A binder for this site on the transcription elongation factor GreAB, from Planctomycetota, has to satisfy charged and greasy groups that sit side by side. Acidic residues run straight into a hydrophobic loop, the neighbouring strands carry arginines and a tyrosine, and the chain ends in a tail with aromatic and polar side chains. Covering the nonpolar parts risks stripping water from charges that then need a partner.

All the structures here are computed, and so are the effects on binding, which come from assessing the predicted interfaces and not from measurement.

The target sequence is: MKRIVVTDRSRLGKLLVGPDARAQASTRLLAMLEASLESALEVDPAAVPGGLVTMNSRVRLVDLESGEEMACSVVYPEDAEFVADGVSIFEPLGMGLIGHHEGDIVDWQSPSGRRRMQIAEVLYQPEQEGAFHQ

The starting binder, a 90-residue minibinder, is: MSKENHKIQAKKRPFEDYEGRPYLLIFVKIEVDGNLIFLQLPYNLDKKKIEGSIVQLPFGSPKYDEEYVEEVLNKFFDEIIEKIKKAIEQ

Predicted complex (target, then binder):
């Protein structure tokens, strides 16, 4: 069961009905994202676990077959080139990661075929770090 | 040889912290001599103040040297600040 921060759900909902969604994502991917948002449990920002993959989070992934590692930042489409290892929410990997937790395994239809990826570590979650300077 | 082997771009993203406070996440992309350095800075909209920063490099980057990153950030400090200010004002 995916968990989505309330503010992410609201902003993603607006993105899905916005004028650019169909230009940037397939109808199938948009339907999958919409279904994910409808079925996800809402999480208030104050209750966000540190291991939850939120929008703008960066994660380390391990391919369970090869042992290869990579990083991915799950971001809004226009932000992907402005963050380290940015992957748009309108891409299969980004949509697959949102709302999962550290330790979870996601299936990813990569350009080279289907891969099983484990979320080994949430490297950065802005809810816990960016605004938490005391 | 050209001395303009760098490009600095910034943009903003609306964001709320765990207490619902309104912020902008400021993204900065720094390209220097083929190297990429990324900054993320939360800008508190109520206080009108940047409240931290993180520096990120592409995964597997051979440029994890903190000394190099510091030299780049110091060298281009004024330009970085100007791009951040413009991004906030948009």
């Amino acid at each position: 069961m995916k968990r989505i921060v309330v503010t992410d759900r609201s902003r993603l909902g607006k993105l899905l009905v916005g004028p650019d969604a169909r230009a940037q994502a397939s109808t199938r991917l948009l339907a999958m994202l919409e279904a994910s948002l409808e079925s996800a449990l809402e999480v208030d920002p104050a209750a966000v676990p540190g291991g939850l993959v939120t929008m703008n989070s960066r994660v380390r992934l391990v391919d369970l077959e090869s042992g290869e590692e990579m990083a991915c930042s799950v971001v809004y489409p226009e932000d992907a080139e402005f963050v380290a290892d940015g992957v748009s929410i309108f891409e299969p990997l980004g949509m697959g990661l949102i709302g999962h937790h550290e330790g979870d395994i996601v299936d990813w239809q990569s350009p080279s075929g289907r891969r099983r990826m484990q979320i080994a570590e949430v490297l950065y979650q802005p809810e816990q770090e960016g605004a938490f300077h005391q | 040889m050209s001395k303009e082997n760098h490009k600095i771009q910034a943009k903003k993203r609306p964001f709320e912290d765990y207490e619902g406070r309104p912020y902008l996440l400021i993204f900065v992309k720094i390209e220097v001599d083929g190297n990429l350095i990324f900054l993320q800075l939360p800008y508190n909209l109520d206080k009108k103040k940047i409240e931290g920063s993180i520096v990120q490099l592409p995964f597997g980057s051979p440029k994890y040297d903190e000394e190099y990153v510091e030299e780049v950030l110091n060298k281009f400090f004024d330009e970085i600040i100007e791009k951040i200010k413009k991004a906030i004002e948009q």

Each design edits the best binder so far, the incumbent, and is compared with it.

## Design 1: Q9Y

Gln9, on the binder's first strand, rests against the target's Phe82. With Q9Y, predicted affinity is about the same, and the starting binder remains the incumbent.

Tyr9 lies against the same ring. Elsewhere, the binder's Lys29 gains a hydrogen bond to the target backbone at Glu81, while its Lys11 loses one at Glu78. An extra aromatic ring beside Phe82 seems to offer no net benefit.

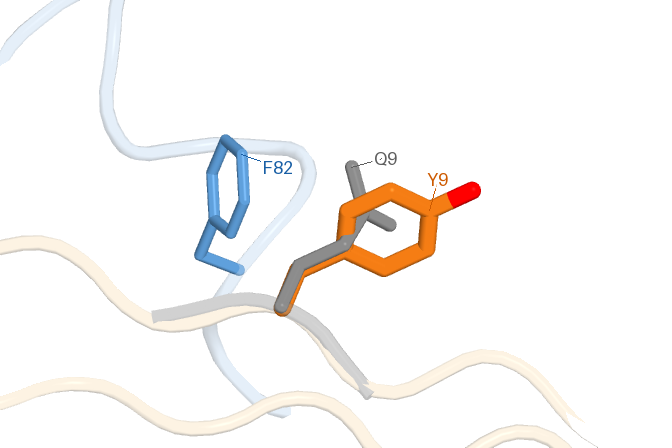
Q9Y beside the target's Phe82, with the old side chain in gray, the new one in orange and target residues in blue. Each close-up shows one of several predicted models, with close polar atoms joined by dashes; the text follows the consensus of the predictions, so the two can differ.

## Design 2: I54L and F59T

The binder's Ile54 packs against the target's Tyr124. Its Phe59, in a loop, lies across the target's Arg60, Glu69, Met70 and Ala71, with a backbone hydrogen bond to Asp85. Combining I54L and F59T weakens the modelled interaction, and the pair is dropped.

Leu54 still meets Tyr124. Thr59 keeps the backbone bond and adds another hydrogen bond to Asp85, but gives up the ring's packing. That lost surface is the likelier cause, though the edits are not separated here.

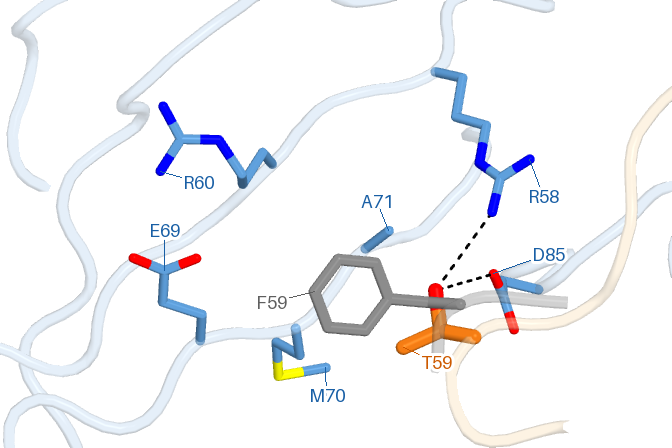
F59T with the target's Arg58, Arg60, Glu69, Met70, Ala71 and Asp85.

## Design 3: E51D

Glu51, in a binder loop, only grazes the target's His133. E51D leaves predicted affinity essentially unchanged, so the incumbent stays.

The shorter acid brushes the target's Gln134 instead. The charge is conserved and the contact marginal either way, which probably explains the indifference.

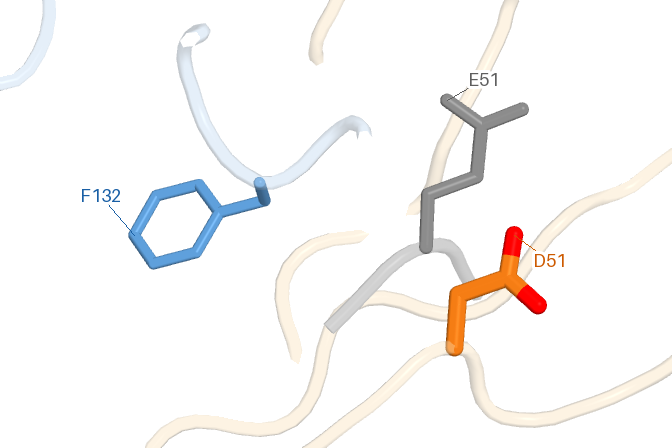
E51D and the target's Phe132.

## Design 4: D17F and Q56M

The binder's Asp17 makes glancing contact with the target's Pro45 and Ala131, and its Gln56 does likewise with Arg58, Ala84 and Tyr124. After D17F and Q56M the modelled interaction is about as strong as before, and neither edit is kept.

Phe17 settles against the target's Pro126 and Glu127, and Met56 against Ala84 and Tyr124. The contacts don't explain why this closer packing brings no gain.

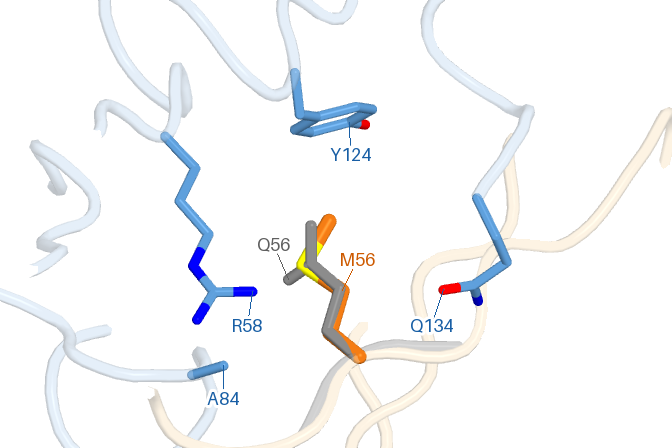
Q56M with the target's Arg58, Ala84, Tyr124 and Gln134.

## Design 5: I54V

I54V trims a carbon from the binder's Ile54, which leans on the target's Tyr124. Predicted affinity holds steady, and the incumbent is unchanged.

Valine still reaches the tyrosine, suggesting that a smaller aliphatic side chain is enough to maintain this contact.

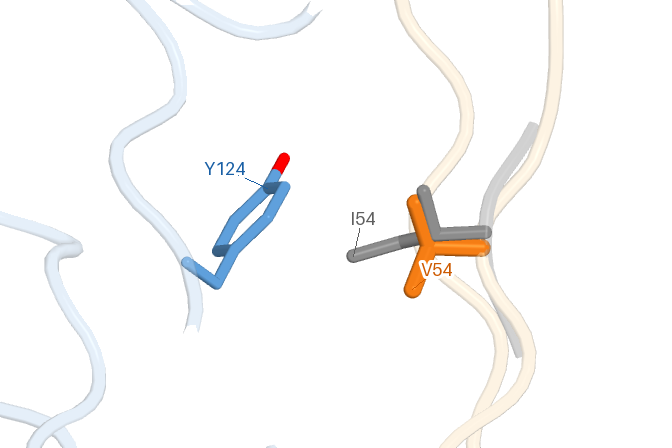
I54V next to the target's Tyr124.

## Design 6: L25Q

Leu25, on the binder's second strand, sits against the target's Asn56. With L25Q the modelled interaction gets stronger, and this design becomes the incumbent.

Gln25 only skims the target's Gln134. The binder's Arg13 also leaves the target's Tyr76 and comes near the like-charged Arg11, so the contacts offer no obvious explanation. Possibly a neutral amide suits these polar surroundings better than leucine, which cannot hydrogen-bond through its side chain.

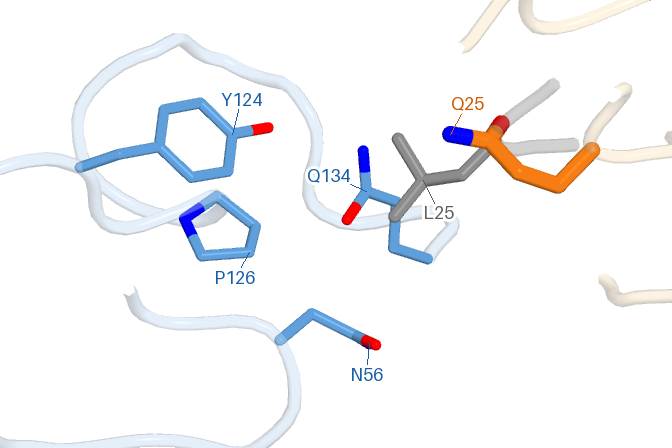
L25Q with the target's Asn56, Tyr124, Pro126 and Gln134.

## Design 7: K11E and Q25D

The binder's Lys11 forms a salt bridge with the target's Asp79, hydrogen-bonds to the backbone of Glu78 and packs against Phe82. Its Gln25 lightly touches Gln134. Making both acidic, through K11E and Q25D, lowers predicted affinity sharply, and the design is discarded.

The prediction finds no reliable binding arrangement, so there are no new contacts to read. A carboxylate facing Glu78 and Asp79 would plausibly be repelled, but this pair cannot show how much each edit contributes.

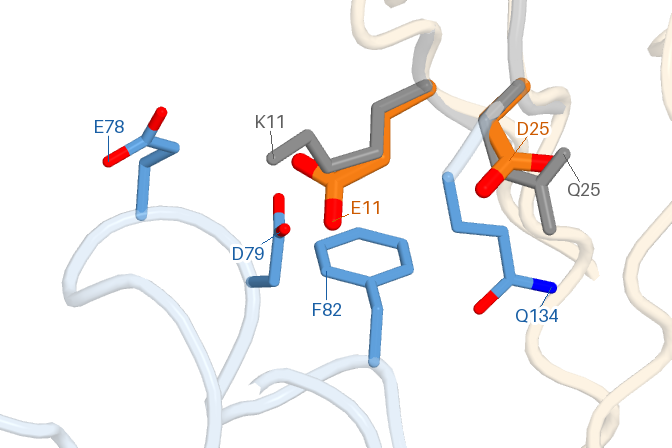
K11E and Q25D laid onto the earlier design's pose, with the target's Glu78, Asp79, Phe82 and Gln134.

## Design 8: Q56L

Gln56, on the binder's fifth strand, is in loose contact with the target's Arg58, Val83, Ala84 and Tyr124. Q56L makes the modelled interaction much weaker, so glutamine stays.

Leu56 merely brushes Arg58 and Ala84, while the binder's Arg13 moves away from the target's Arg11 and pairs with Glu78. These changes hardly account for so large a drop. Since methionine was tolerated in design 4, albeit with another edit, leucine's branched shape is a likelier problem than its hydrophobicity.

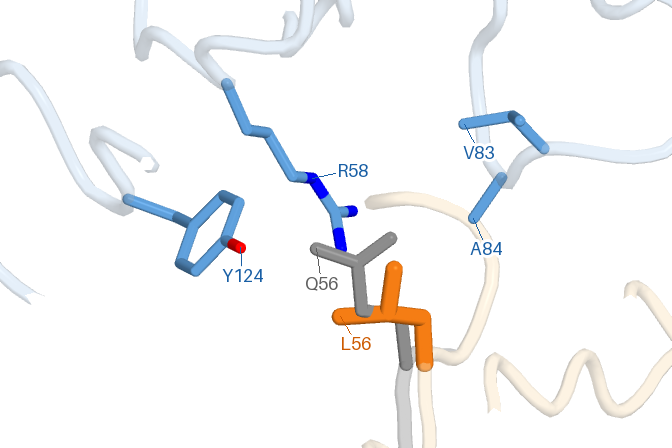
Q56L with the target's Arg58, Val83, Ala84 and Tyr124.

## Design 9: E16R and F27I

The binder's Glu16 has no consistent partner in the incumbent, while its Phe27 covers the target's Asp79, Phe82 and Val83. Predicted affinity is far lower with E16R and F27I, and both are set aside.

The binder shifts on the target. Ile27 retains only Phe82, and Arg16 makes a backbone-to-backbone hydrogen bond with the target's Phe132. The binder's Arg13 and Lys29 stop packing against Asp79 and Phe82, respectively, and pick up other contacts. Losing the broad ring at position 27 may unseat the sheet, although the charge reversal could also contribute.

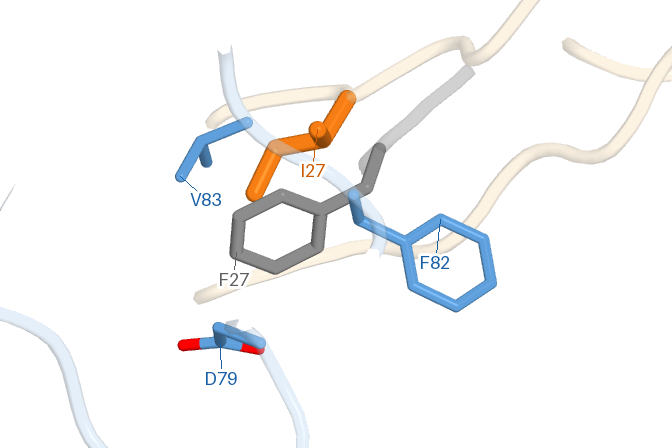
F27I with the target's Asp79, Phe82 and Val83.

## Design 10: P42Q

Pro42, on the binder's third strand, just reaches the target's His133. The modelled interaction gets weaker with P42Q, and the incumbent stands.

Gln42 grazes the target's Gly130, and the binder's Arg13 returns to Tyr76, away from Arg11. Little is visibly lost, so proline may matter through its compact shape or its restraint of the binder's backbone.

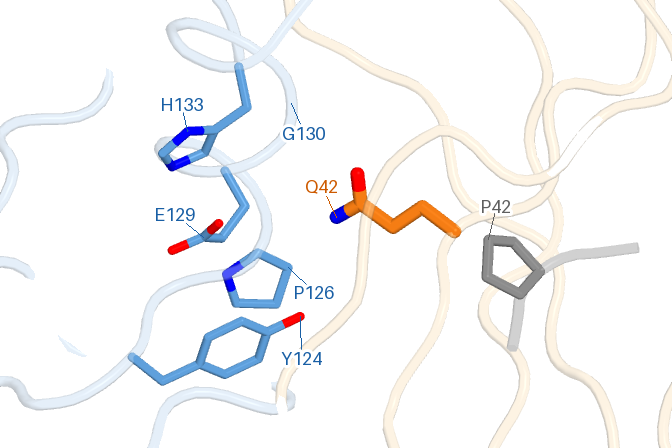
P42Q with the target's Tyr124, Pro126, Glu129, Gly130 and His133.

## Design 11: S53L and I54L

The binder's Ser53, in a loop, makes no lasting contact with the target, and its neighbour Ile54 packs against Tyr124. Together, S53L and I54L give higher predicted affinity. This design takes over as the incumbent, carrying L25Q with it.

Leu54 now touches both Tyr124 and Phe132 of the target, and Leu53 lightly meets Phe132. The binder's Arg13 regains Tyr76, and its Glu16 forms a backbone hydrogen bond to the target's Arg11. The leucines plausibly give the aromatic ring in the target's tail a nonpolar place to rest. Neither is tried alone, so the credit belongs to the pair.

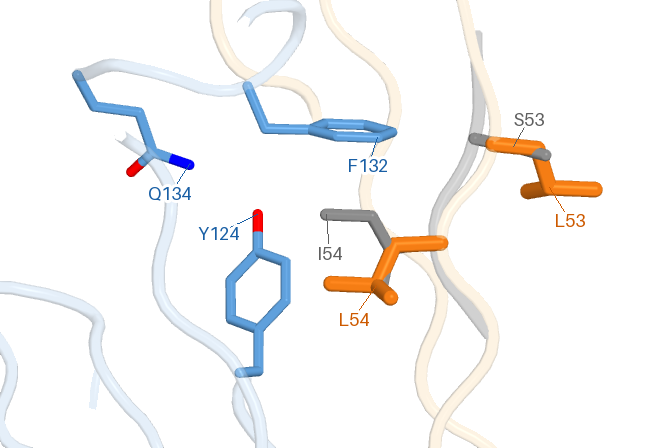
I54L and S53L with the target's Tyr124, Phe132 and Gln134.

## Design 12: K11E

Here K11E is made by itself, replacing the binder lysine that engages the target's Asp79, Phe82 and Glu78 backbone. The modelled interaction becomes far weaker, and lysine is retained.

Glu11 still lies against Phe82, but the salt bridge and hydrogen bond are gone. The binder's Arg13 leaves Tyr76 to pair with Glu78, and its Glu16 loses the bond to the target's Arg11. With the packing preserved, the likely cause is putting an acid where the target's acids favor a positive charge. This edit could have sufficed for the drop in design 7.

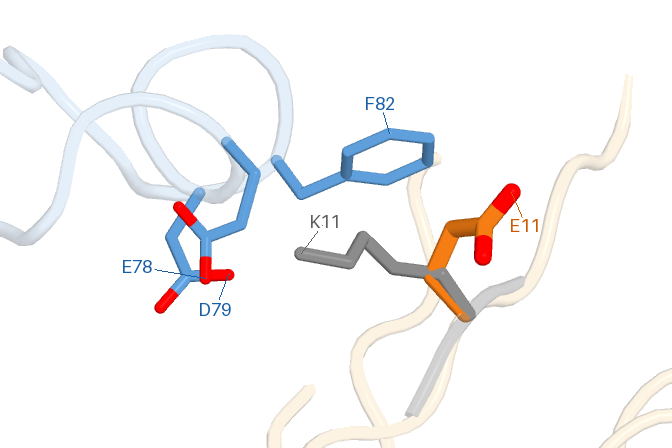
K11E with the target's Glu78, Asp79 and Phe82.

## Design 13: F59Y

F59Y adds a hydroxyl to the binder ring that spans the target's Arg60, Glu69, Met70 and Ala71. There is no real change in predicted affinity, and the incumbent keeps its place.

Tyr59 preserves that packing and the backbone bond to Asp85, and adds a hydrogen bond to Glu69. Elsewhere, the binder's Arg13 and Pro42 lose their packing on Tyr76 and Phe132. Taken with design 2, this suggests that the ring matters more here than an extra hydrogen bond, which must compete with water.

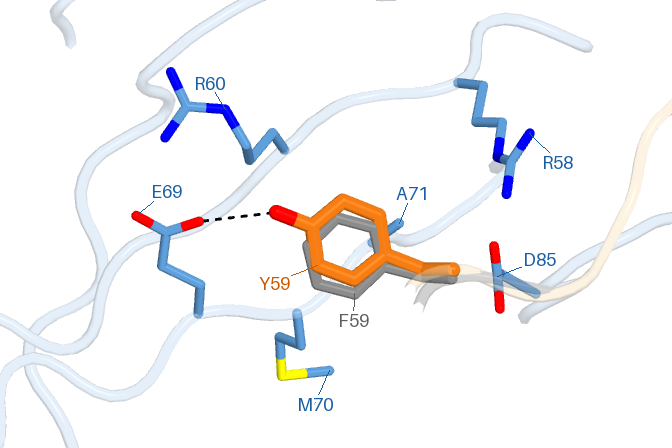
F59Y with the target's Arg58, Arg60, Glu69, Met70, Ala71 and Asp85.

## Design 14: F38R

Phe38, on the binder's third strand, lies against the target's Phe82, Val83 and Ala84. F38R brings much lower predicted affinity and is not carried forward.

Arg38 touches the same residues and hydrogen-bonds to the backbone of Glu81, while the binder's Lys29 gains a salt bridge with that glutamate. The bond from the binder's Glu16 to the target's Arg11 disappears. The new polar contacts probably cannot repay the cost of replacing a ring with a charge against a hydrophobic patch.

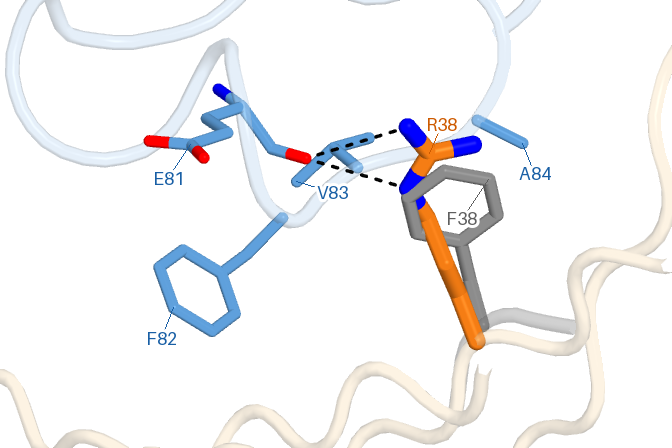
F38R with the target's Glu81, Phe82, Val83 and Ala84.

## Design 15: Q56Y

Q56Y puts a ring where the binder's Gln56 skims the target's Arg58, Val83, Ala84 and Tyr124. The result is a much weaker modelled interaction, and the incumbent stays.

Tyr56 packs against Arg58 alone. Further off, the binder's Arg13, Phe15 and Glu16 lose contacts with the target's Tyr76, His133 and Arg11, respectively. Bulk here may disturb how the whole binder sits. A preference for slim, flexible side chains would fit glutamine, methionine, leucine and tyrosine alike.

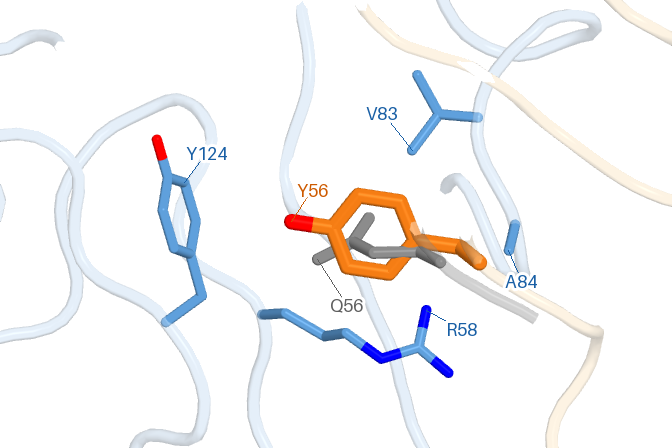
Q56Y with the target's Arg58, Val83, Ala84 and Tyr124.

## Design 16: P42D

In the current incumbent, the binder's Pro42 rests on the target's Phe132. Predicted affinity is lower with P42D, so proline remains.

Asp42 keeps the contact, but a carboxylate is a poor partner for an aromatic face. Since glutamine also lost ground here, proline's nonpolar ring or its rigidity probably matters.

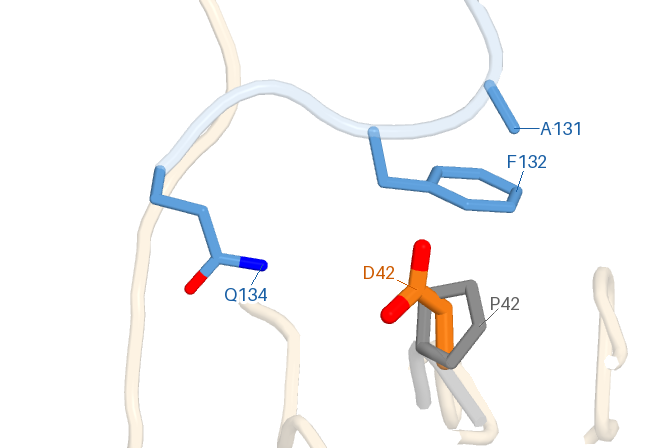
P42D with the target's Ala131, Phe132 and Gln134.

## Design 17: F15Y

The binder's Phe15 now packs against His133 and Gln134 at the end of the target chain. F15Y leaves the modelled interaction much as it was and is not adopted.

Tyr15 keeps that packing and hydrogen-bonds to His133. As at position 59, the hydroxyl may simply be trading water for a comparable partner.

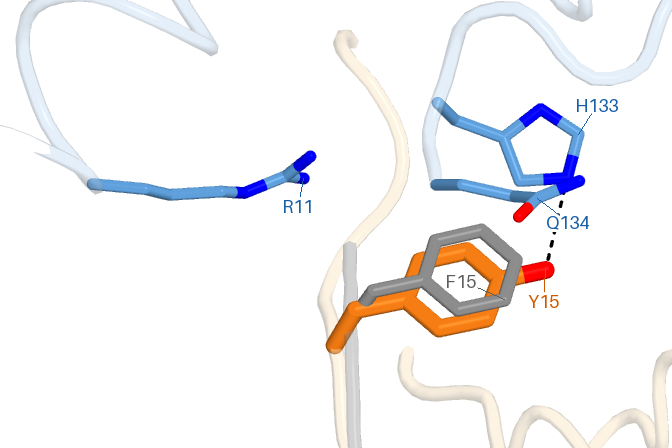
F15Y with the target's Arg11, His133 and Gln134.

## Design 18: Q9L

Q9L replaces the binder's Gln9, beside the target's Phe82, with an aliphatic side chain. Predicted affinity stays about level, and the incumbent holds.

Leu9 makes the same contact, while the binder's Arg13 slips off the target's Tyr76. With glutamine, tyrosine and leucine performing similarly, this position appears permissive.

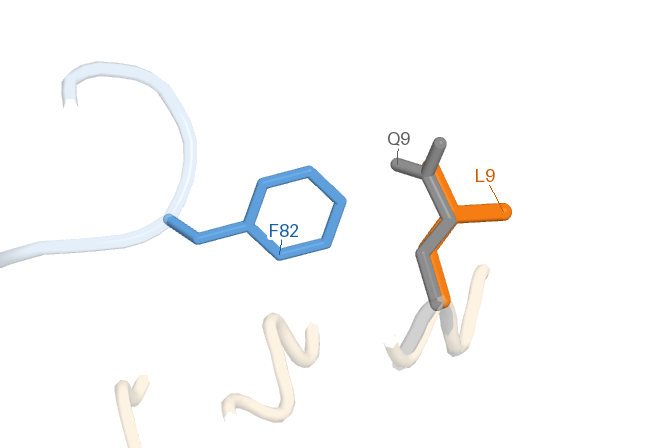
Q9L beside the target's Phe82.

## What this target wants

The best binder overall is design 11, carrying L25Q, S53L and I54L. Its predicted affinity is higher than the starting binder's, and its interface is modelled with confidence.

Its sequence is: MSKENHKIQAKKRPFEDYEGRPYLQIFVKIEVDGNLIFLQLPYNLDKKKIEGLLVQLPFGSPKYDEEYVEEVLNKFFDEIIEKIKKAIEQ

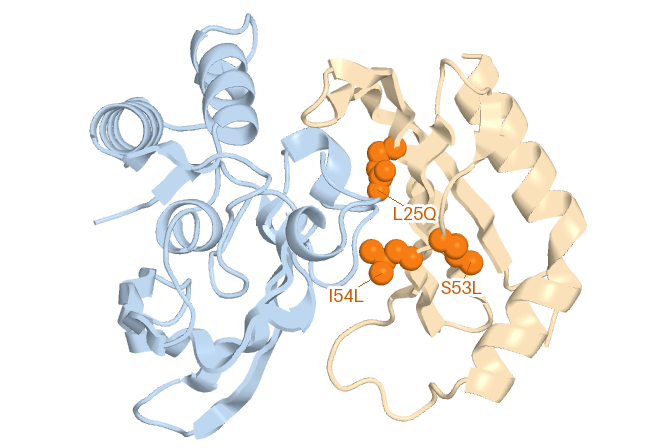
The final complex, with the target in pale blue, the binder in pale orange and the side chains that differ from the start as orange spheres.

The predictions favor a positive charge at binder position 11, facing the target's Glu78 and Asp79, with Arg13 also pairing with Asp79. Next door, they favor aromatic cover for the target's Phe82, Val83 and Ala84, supplied by Phe38 and probably Phe27. Binder position 59 appears to need a ring, phenylalanine or tyrosine, across the target's Arg60 and Glu69 to Ala71, while the backbone at binder positions 57 and 59 hydrogen-bonds to Arg58 and Asp85.

Around the target's Tyr124 and tail, the models prefer leucines at binder positions 53 and 54 as a pair, proline at 42 and glutamine over leucine at 25. Position 56 seems to need a slender, unbranched side chain. Positions 9, 15 and 51 tolerate the substitutions tried.

The predictions argue against an acid at binder position 11, arginine at 38, glutamine or aspartate at 42, and leucine or tyrosine at 56. They also caution against giving up an aromatic ring for a new hydrogen bond.